# Nanobody mutations against a Cladosporiaceae cyanovirin-N domain-containing protein

The target was a cyanovirin-N domain-containing protein from Cladosporiaceae.

Target sequence: MKPSTILPILILLFPQALAATDYQNAMTCGQRFPRINGAIEKFCYKKNTSGVVTNDLVIPSAYASIGSMFYGLRGNKLVVQITGQCSPAQWVPAQWCLSQFHEMCAQASHPLGWTWRNYGNYGCQRFEIKGG

Starting nanobody, numbered sequentially along the chain: QVQLQESGGGLVQPGGSLRLSCAASGRSFSNYIDGWFRQAPGKGREFVASINSSGSSTDYTDSVKGRFTISRDNAKNTMYLQMNNLKPEDTATYYCARNELYRSGGRPSNANHWGQGTQVTVSS

Predicted starting complex, target first:
């Protein structure tokens, strides 16, 4: 007679359904792609000419489509941007800009961090991290 | 679906005051940010102020700091913009907005809602 129930694998049968917090996603992004993480913060904290965060990011806009350009660890050009044609224009609060990009970055499967997702009403906000 | 309705606009002399209200109705997710935007004729819509759902965090564009105060009353599901020392440059249609962050089927999403607008005219 032998008891046969040791299940260290039961965790695999019932995976945690909870989404990572923005803090966890930002930490993961910073570990995997520190240059992308910095570009996300620079882009989402849009500033006026006096250096003050304005929280006025709308899609479409020139600021959003131009994006934040930077160089990765291999010297490759990268861009963090939001494109798409929202009508009427859609506000993206800085907090949502950060949390959505952090999750994209943390979950990116491409080794250089390239990824995109659509957000907003009817998916018209195309969040992108891409090569230049 | 969230619906937003502004009220409280009108005609006022320079130096005067107005209080705008934005009443929200319908089903809403609990994680959201509300804001006020304004649009003058021939110009794009510009950010004025924002407040989070608890009321603990606010933000203002530079040209209104010290003159405008955003607040909320969650028992009434209503956001306010107290506008003091009004200037002709403040003349615009004022819109309230709500942007909700939520998950659907495990995927992140957001929903952006606009009100219909209320006119504010500052003129002698």
């Amino acid at each position: 007679m032998k008891p046969s129930t040791i299940l260290p694998i039961l965790i695999l049968l019932f995976p945690q359904a909870l989404a990572a917090t923005d803090y966890q996603n930002a930490m993961t992004c910073g570990q995997r792609f520190p240059r992308i993480n910095g570009a996300i913060e620079k882009f989402c904290y849009k500033k006026n000419t006096s250096g003050v965060v304005t929280n006025d990011l709308v899609i479409p806009s020139a600021y959003a489509s131009i994006g934040s350009m930077f160089y990765g660890l291999r010297g490759n050009k990268l861009v963090v941007q939001i494109t798409g044609q929202c009508s009427p224009a859609q506000w993206v609060p800085a907090q949502w800009c950060l949390s959505q990009f952090h999750e994209m970055c943390a979950q990116a499967s491409h080794p250089l961090g390239w990824t995109w997702r659509n957000y907003g009403n009817y998916g018209c906000q195309r969040f992108e991290i891409k090569g230049g | 679906q969230v619906q937003l309705q502004e009220s409280g606009g009108g005609l006022v002399q320079p130096g005067g005051s107005l209080r705008l209200s934005c009443a929200a109705s319908g089903r809403s997710f609990s994680n959201y940010i509300d804001g006020w935007f304004r649009q003058a004729p021939g110009k794009g819509r510009e950010f004025v102020a924002s407040i989070n759902s608890s009321g603990s965090s606010t933000d203002y564009t530079d040209s209104v700091k010290g003159r405008f105060t955003i607040s909320r009353d969650n028992a009434k599901n209503t956001m306010y913009l107290q506008m003091n020392n009004l200037k002709p440059e403040d003349t615009a249609t004022y819109y309230c907005a709500r942007n909700e962050l939520y998950r659907s089927g495990g995927r992140p999403s957001n929903a952006n809602h606009w009100g219909q607008g209320t006119q504010v005219t500052v003129s002698s």

All structures and binding outcomes here were predicted by computer, and none was measured.

## N99→T/N112→D

In the nanobody's CDR3, N99 and N112 both hydrogen-bonded to the backbone of target W91. N99 also met target P93 and bonded to W96, while N112 contacted target Q90 and N121. The candidate came out far behind the starting design in the prediction. It could not be placed reliably on the target, so no contacts explained the loss or singled out either mutation.

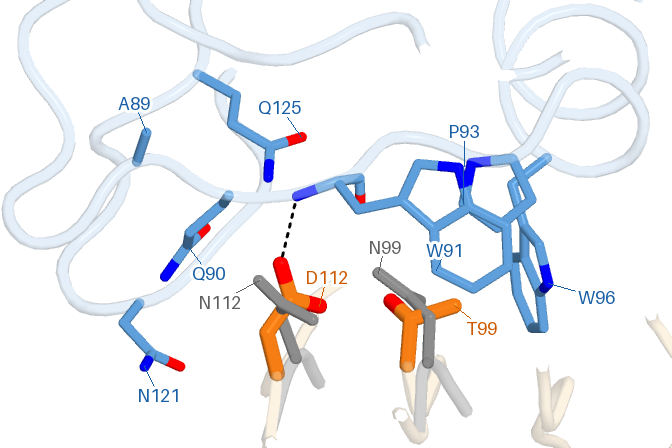
N99→T/N112→D near target W91, W96 and N121, with old side chains gray, new ones orange and target residues blue. Dashes in these pictures mark polar contacts in a single prediction; the description keeps to bonds found in a majority of the models.

## L101→F/S109→D

Also in CDR3, L101 rested against target W96 and Q100, and S109 grazed target Q100 and Y119. The prediction put this pair far ahead, and it became the working design. F101 lay against target W96 and S99, while D109 met target Y119 and hydrogen-bonded to the G120 backbone. Nanobody R107 gained a salt bridge to target E103. The aspartate may have anchored a loose stretch of the loop, though neither mutation was tested alone.

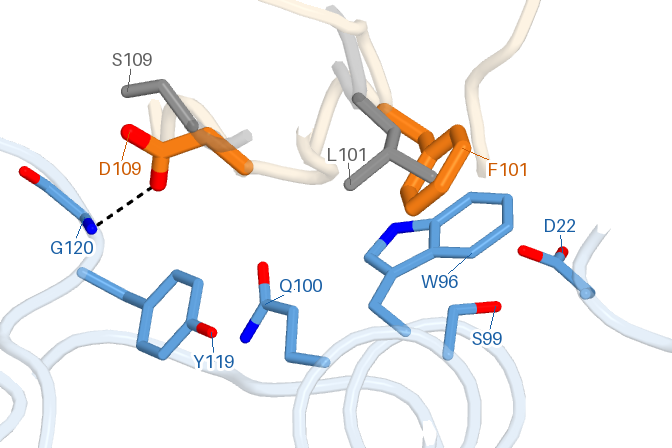
L101→F/S109→D beside target W96, S99, Y119 and G120.

## G105→N/N110→S

CDR3 residue G105 had no lasting target contact, whereas N110 hydrogen-bonded to target Q100 and Q125. This candidate fell far behind the working design in the prediction. N105 found no partner, and S110 made only glancing contacts. Serine was probably too short to bridge the glutamines, although losing a flexible glycine could also have mattered.

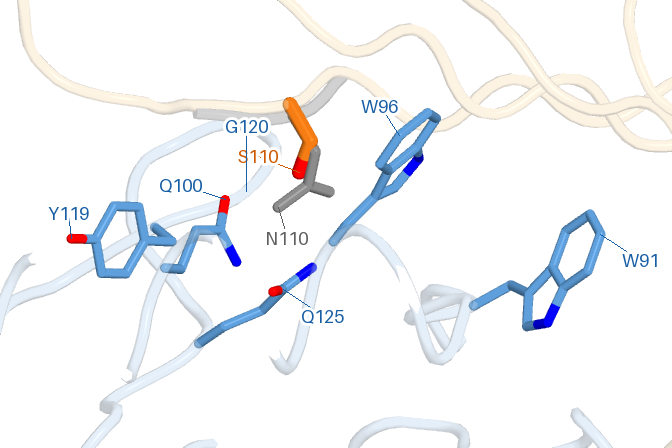
N110→S with target Q100 and Q125.

## I33→V/N110→G

I33 in CDR1 sat against target W91, P93 and W96, and nanobody N110 linked target Q100 and Q125. In the prediction, the pair finished far behind. V33 kept the same neighbours, but G110 lost the hydrogen bonds. That suggested the missing amide as the main cost, without isolating it.

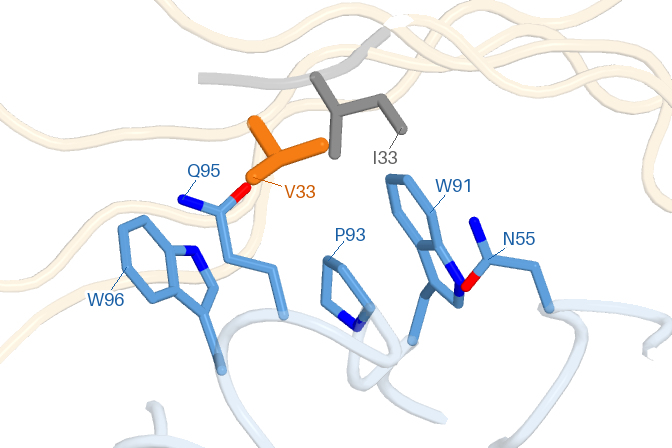
I33→V next to target W91, P93 and W96.

## N31→Y

CDR1 residue N31 only brushed target W96. The candidate came out about level in the prediction and was not kept. Y31 reached target F14, P15 and L18, but covering this hydrophobic patch apparently brought no net benefit.

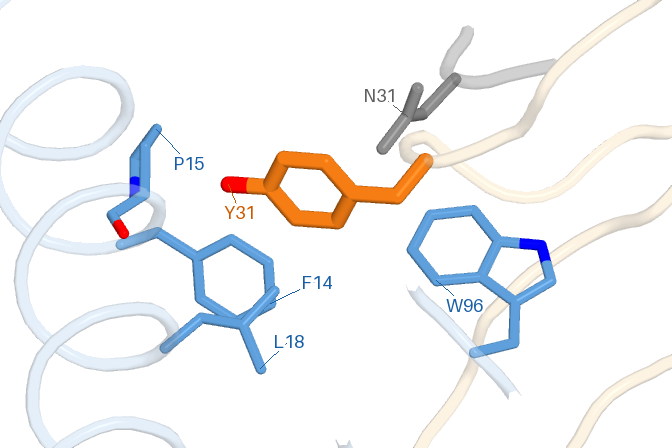
N31→Y with target F14, P15, L18 and W96.

## G35→L

G35 in CDR1 made faint contact with target W91. Leucine left the candidate far behind in the prediction. L35 pressed against that tryptophan, while nanobody F101 lost target S99. The added bulk may have shifted how the nanobody sat.

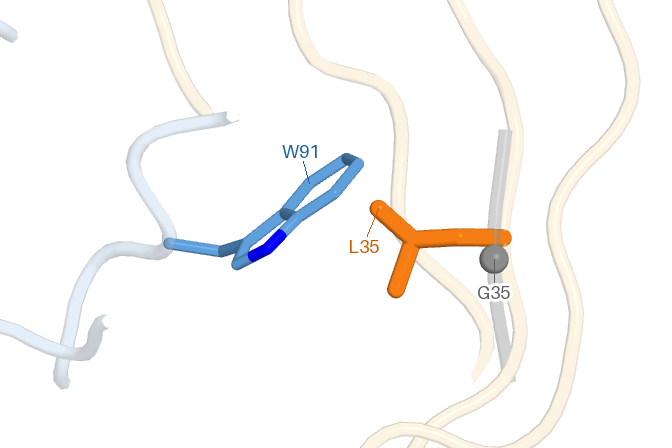
G35→L beside target W91.

## G35→R

The same nanobody glycine, at the edge of target W91, was changed to arginine. The prediction placed it far behind. R35 touched target W91 and hydrogen-bonded to the N55 backbone, but nanobody F47, S50 and D62 lost contacts with target D56, W91 and N48, respectively. Since a hydrophobic and a charged replacement both fared badly, space was the likely constraint.

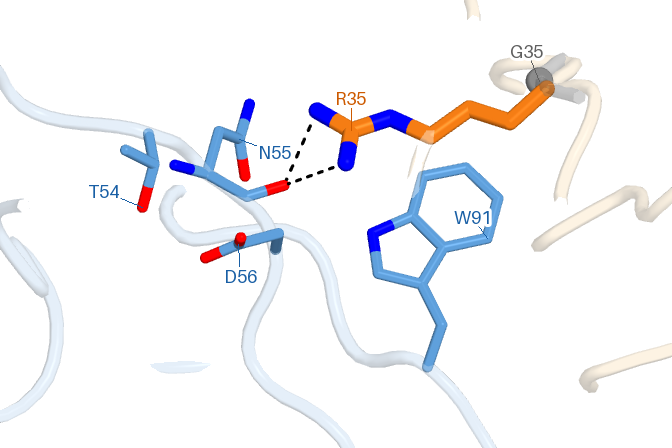
G35→R among target N55, D56 and W91.

## N31→V/D109→R

Nanobody N31 skimmed target W96, and nanobody D109 engaged target Y119 and G120. This combination came out far behind in the prediction. V31 settled against target W96, but R109 had no stable partner. Losing the aspartate's backbone hydrogen bond was a plausible cause, as an arginine side chain cannot act as the same acceptor, though valine's share remained unknown.

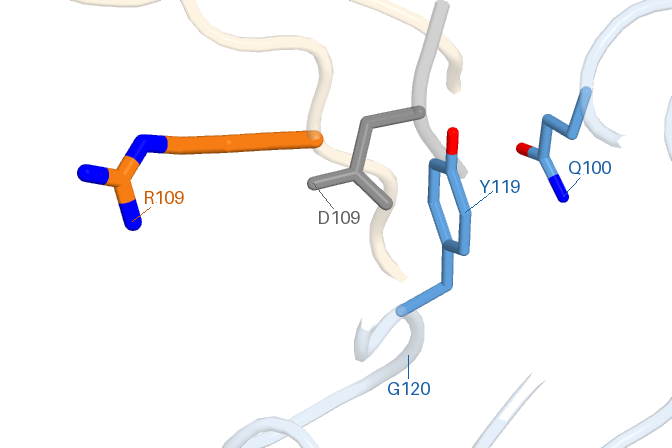
D109→R near target Q100, Y119 and G120.

## N31→E/S50→R

Nanobody N31 lay at the fringe of target W96, while S50 in CDR2 sat against target W91. The candidate ended up behind in the prediction. E31 contacted target W96, and R50 met target N55 instead of W91. Arginine may have been too long for the space beside the tryptophan, but the two effects were not separated.

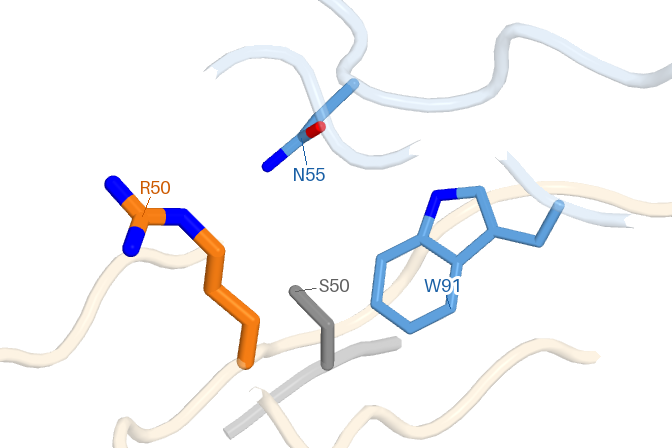
S50→R with target N55 and W91.

## D34→I/F101→Y

D34 in CDR1 hardly reached target W91, and nanobody F101 leaned on target W96 and S99. In the prediction, this pair fell behind. I34 remained peripheral, and Y101 added target Q100. However, nanobody N110 lost its backbone hydrogen bond to that glutamine, and nanobody R107 lost its salt bridge. Either mutation might have disturbed CDR3.

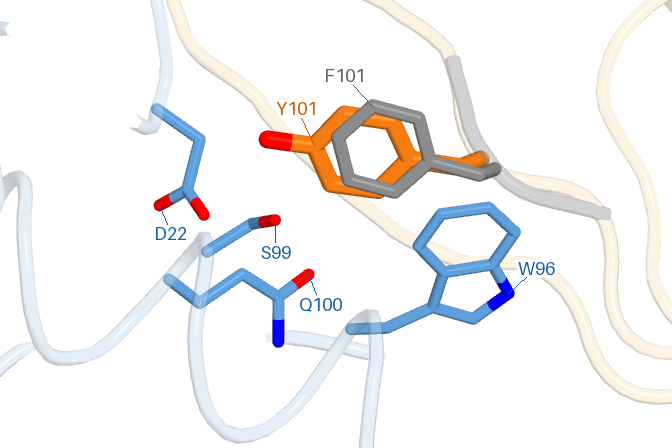
F101→Y beside target W96, S99 and Q100.

## N99→M

Nanobody N99 nestled among target W91, P93 and W96, hydrogen-bonding to both tryptophan residues. Methionine came out roughly even in the prediction and was not carried forward. M99 touched the same residues without the hydrogen bonds, suggesting that nonpolar contact with these rings could substitute for them.

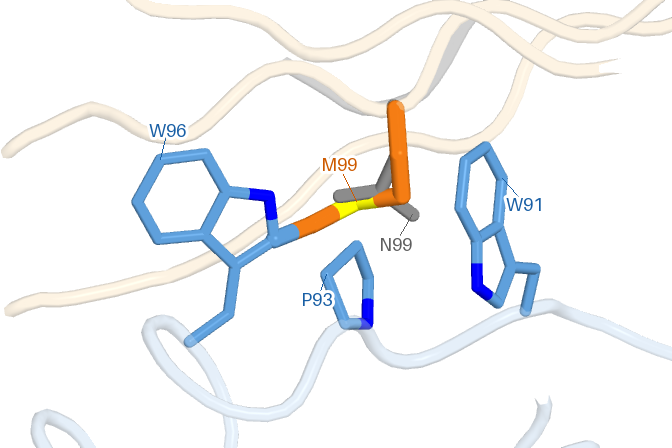
N99→M among target W91, P93 and W96.

## P108→L

P108 in CDR3 lay against Q100 and E103 on a target helix. The candidate came out ahead in the prediction and became the working design. L108 kept those contacts, added target S99 and hydrogen-bonded through its backbone to target E103. Nanobody R103 replaced R107 as that glutamate's salt-bridge partner. Leucine has the backbone NH that proline lacks, which probably helped along with its longer reach.

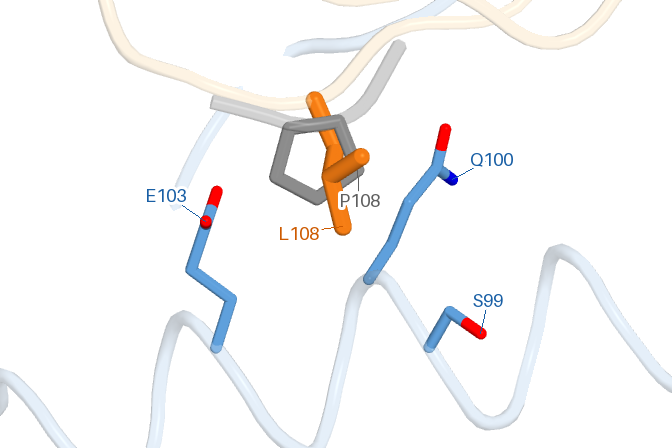
P108→L against target S99, Q100 and E103.

## S53→W

CDR2 residue S53 had no persistent contact with the target. With tryptophan there, the candidate dropped far behind in the prediction. W53 found no partner either, so local contacts did not explain the result. Nanobody F101 and N110 each lost an interaction with target Q100, hinting at an indirect shift.

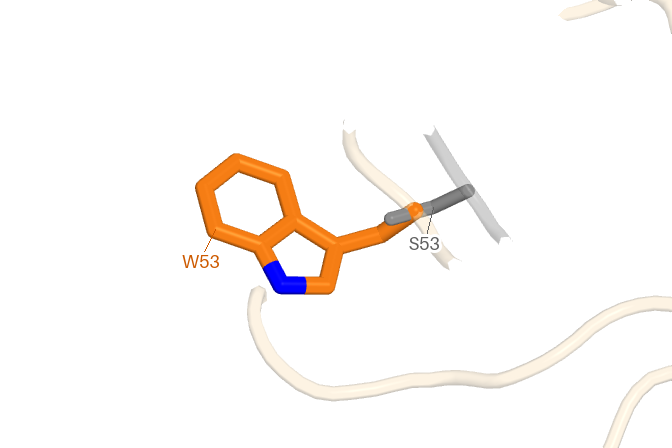
S53→W, with no target residue near enough to be drawn.

## N99→V/F101→L

Nanobody N99 hydrogen-bonded to target W96 and the W91 backbone, while nanobody F101 touched target W96, S99 and Q100. The prediction put the pair ahead, making it the working design. V99 fitted against target W91, P93 and W96 and kept its own backbone bond to W96. L101, the starting residue restored, met target W96 and Q100. Compact, nonpolar valine plausibly suited these rings, but its effect was not separated from leucine's. Similarly shaped threonine, tried earlier, was more polar and had come with N112→D.

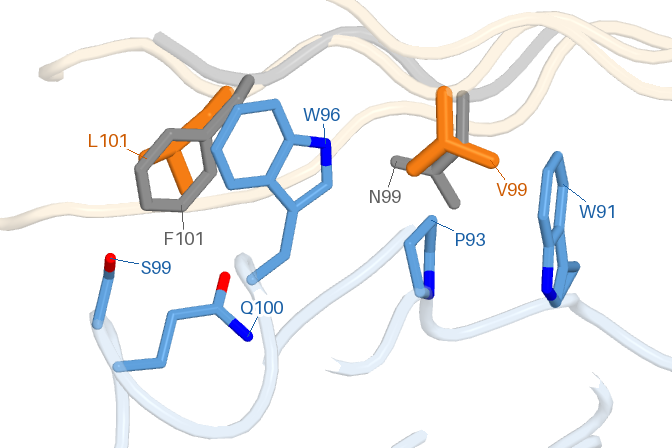
N99→V/F101→L with target W91, P93, W96 and Q100.

## N110→Y/A111→E

Nanobody N110 still bonded to target Q100 and Q125, and its neighbour A111 grazed target N121. This candidate landed far behind in the prediction. Y110 retained a hydrogen bond to target Q125 and touched target V92, Q100, Y119 and F127, while E111 stayed marginal. Target Q100 lost its hydrogen bonds to position 110 and its contacts with nanobody L101 and L108. The large ring may have pushed the loop aside, although the added charge could have contributed.

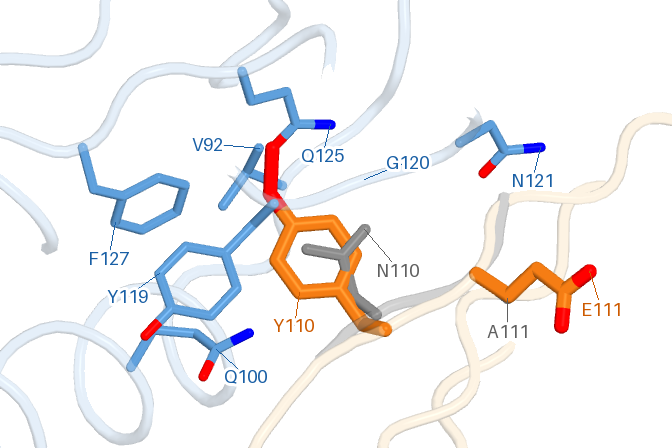
N110→Y/A111→E near target Q100, Y119, N121, Q125 and F127.

## The resulting design: N99→V/P108→L/S109→D

The best design carried these three CDR3 mutations and came out far ahead of the start in the prediction, with a confidently modelled interface.

Final sequence: QVQLQESGGGLVQPGGSLRLSCAASGRSFSNYIDGWFRQAPGKGREFVASINSSGSSTDYTDSVKGRFTISRDNAKNTMYLQMNNLKPEDTATYYCARVELYRSGGRLDNANHWGQGTQVTVSS

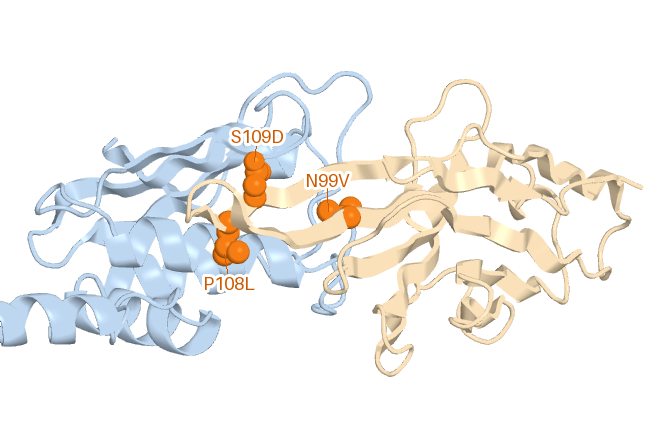
The whole final complex, with the target pale blue, the nanobody pale orange and side chains that differ from the start as orange spheres.

## What the predictions favored

The predictions favored mostly nonpolar cover for target W91, P93 and W96, supplied by nanobody I33, F37, F47, A97, V99, L101 and W114, with small residues at 35 and 50. Along the target helix, they favored leucine at nanobody position 108, with R103 pairing with target E103. Short polar side chains completed the interface: D109 bonded to the target G120 backbone, N110 to target Q100 and Q125, and N112 to the target W91 backbone.

The nanobody changes to avoid were bulk at 35 and tryptophan at 53. Arginine at 50 or 109 and every replacement tried for N110 were also disfavored, though only tested in pairs. Extra contacts generally did not improve predicted binding when they came at the cost of the hydrogen bonds to target Q100.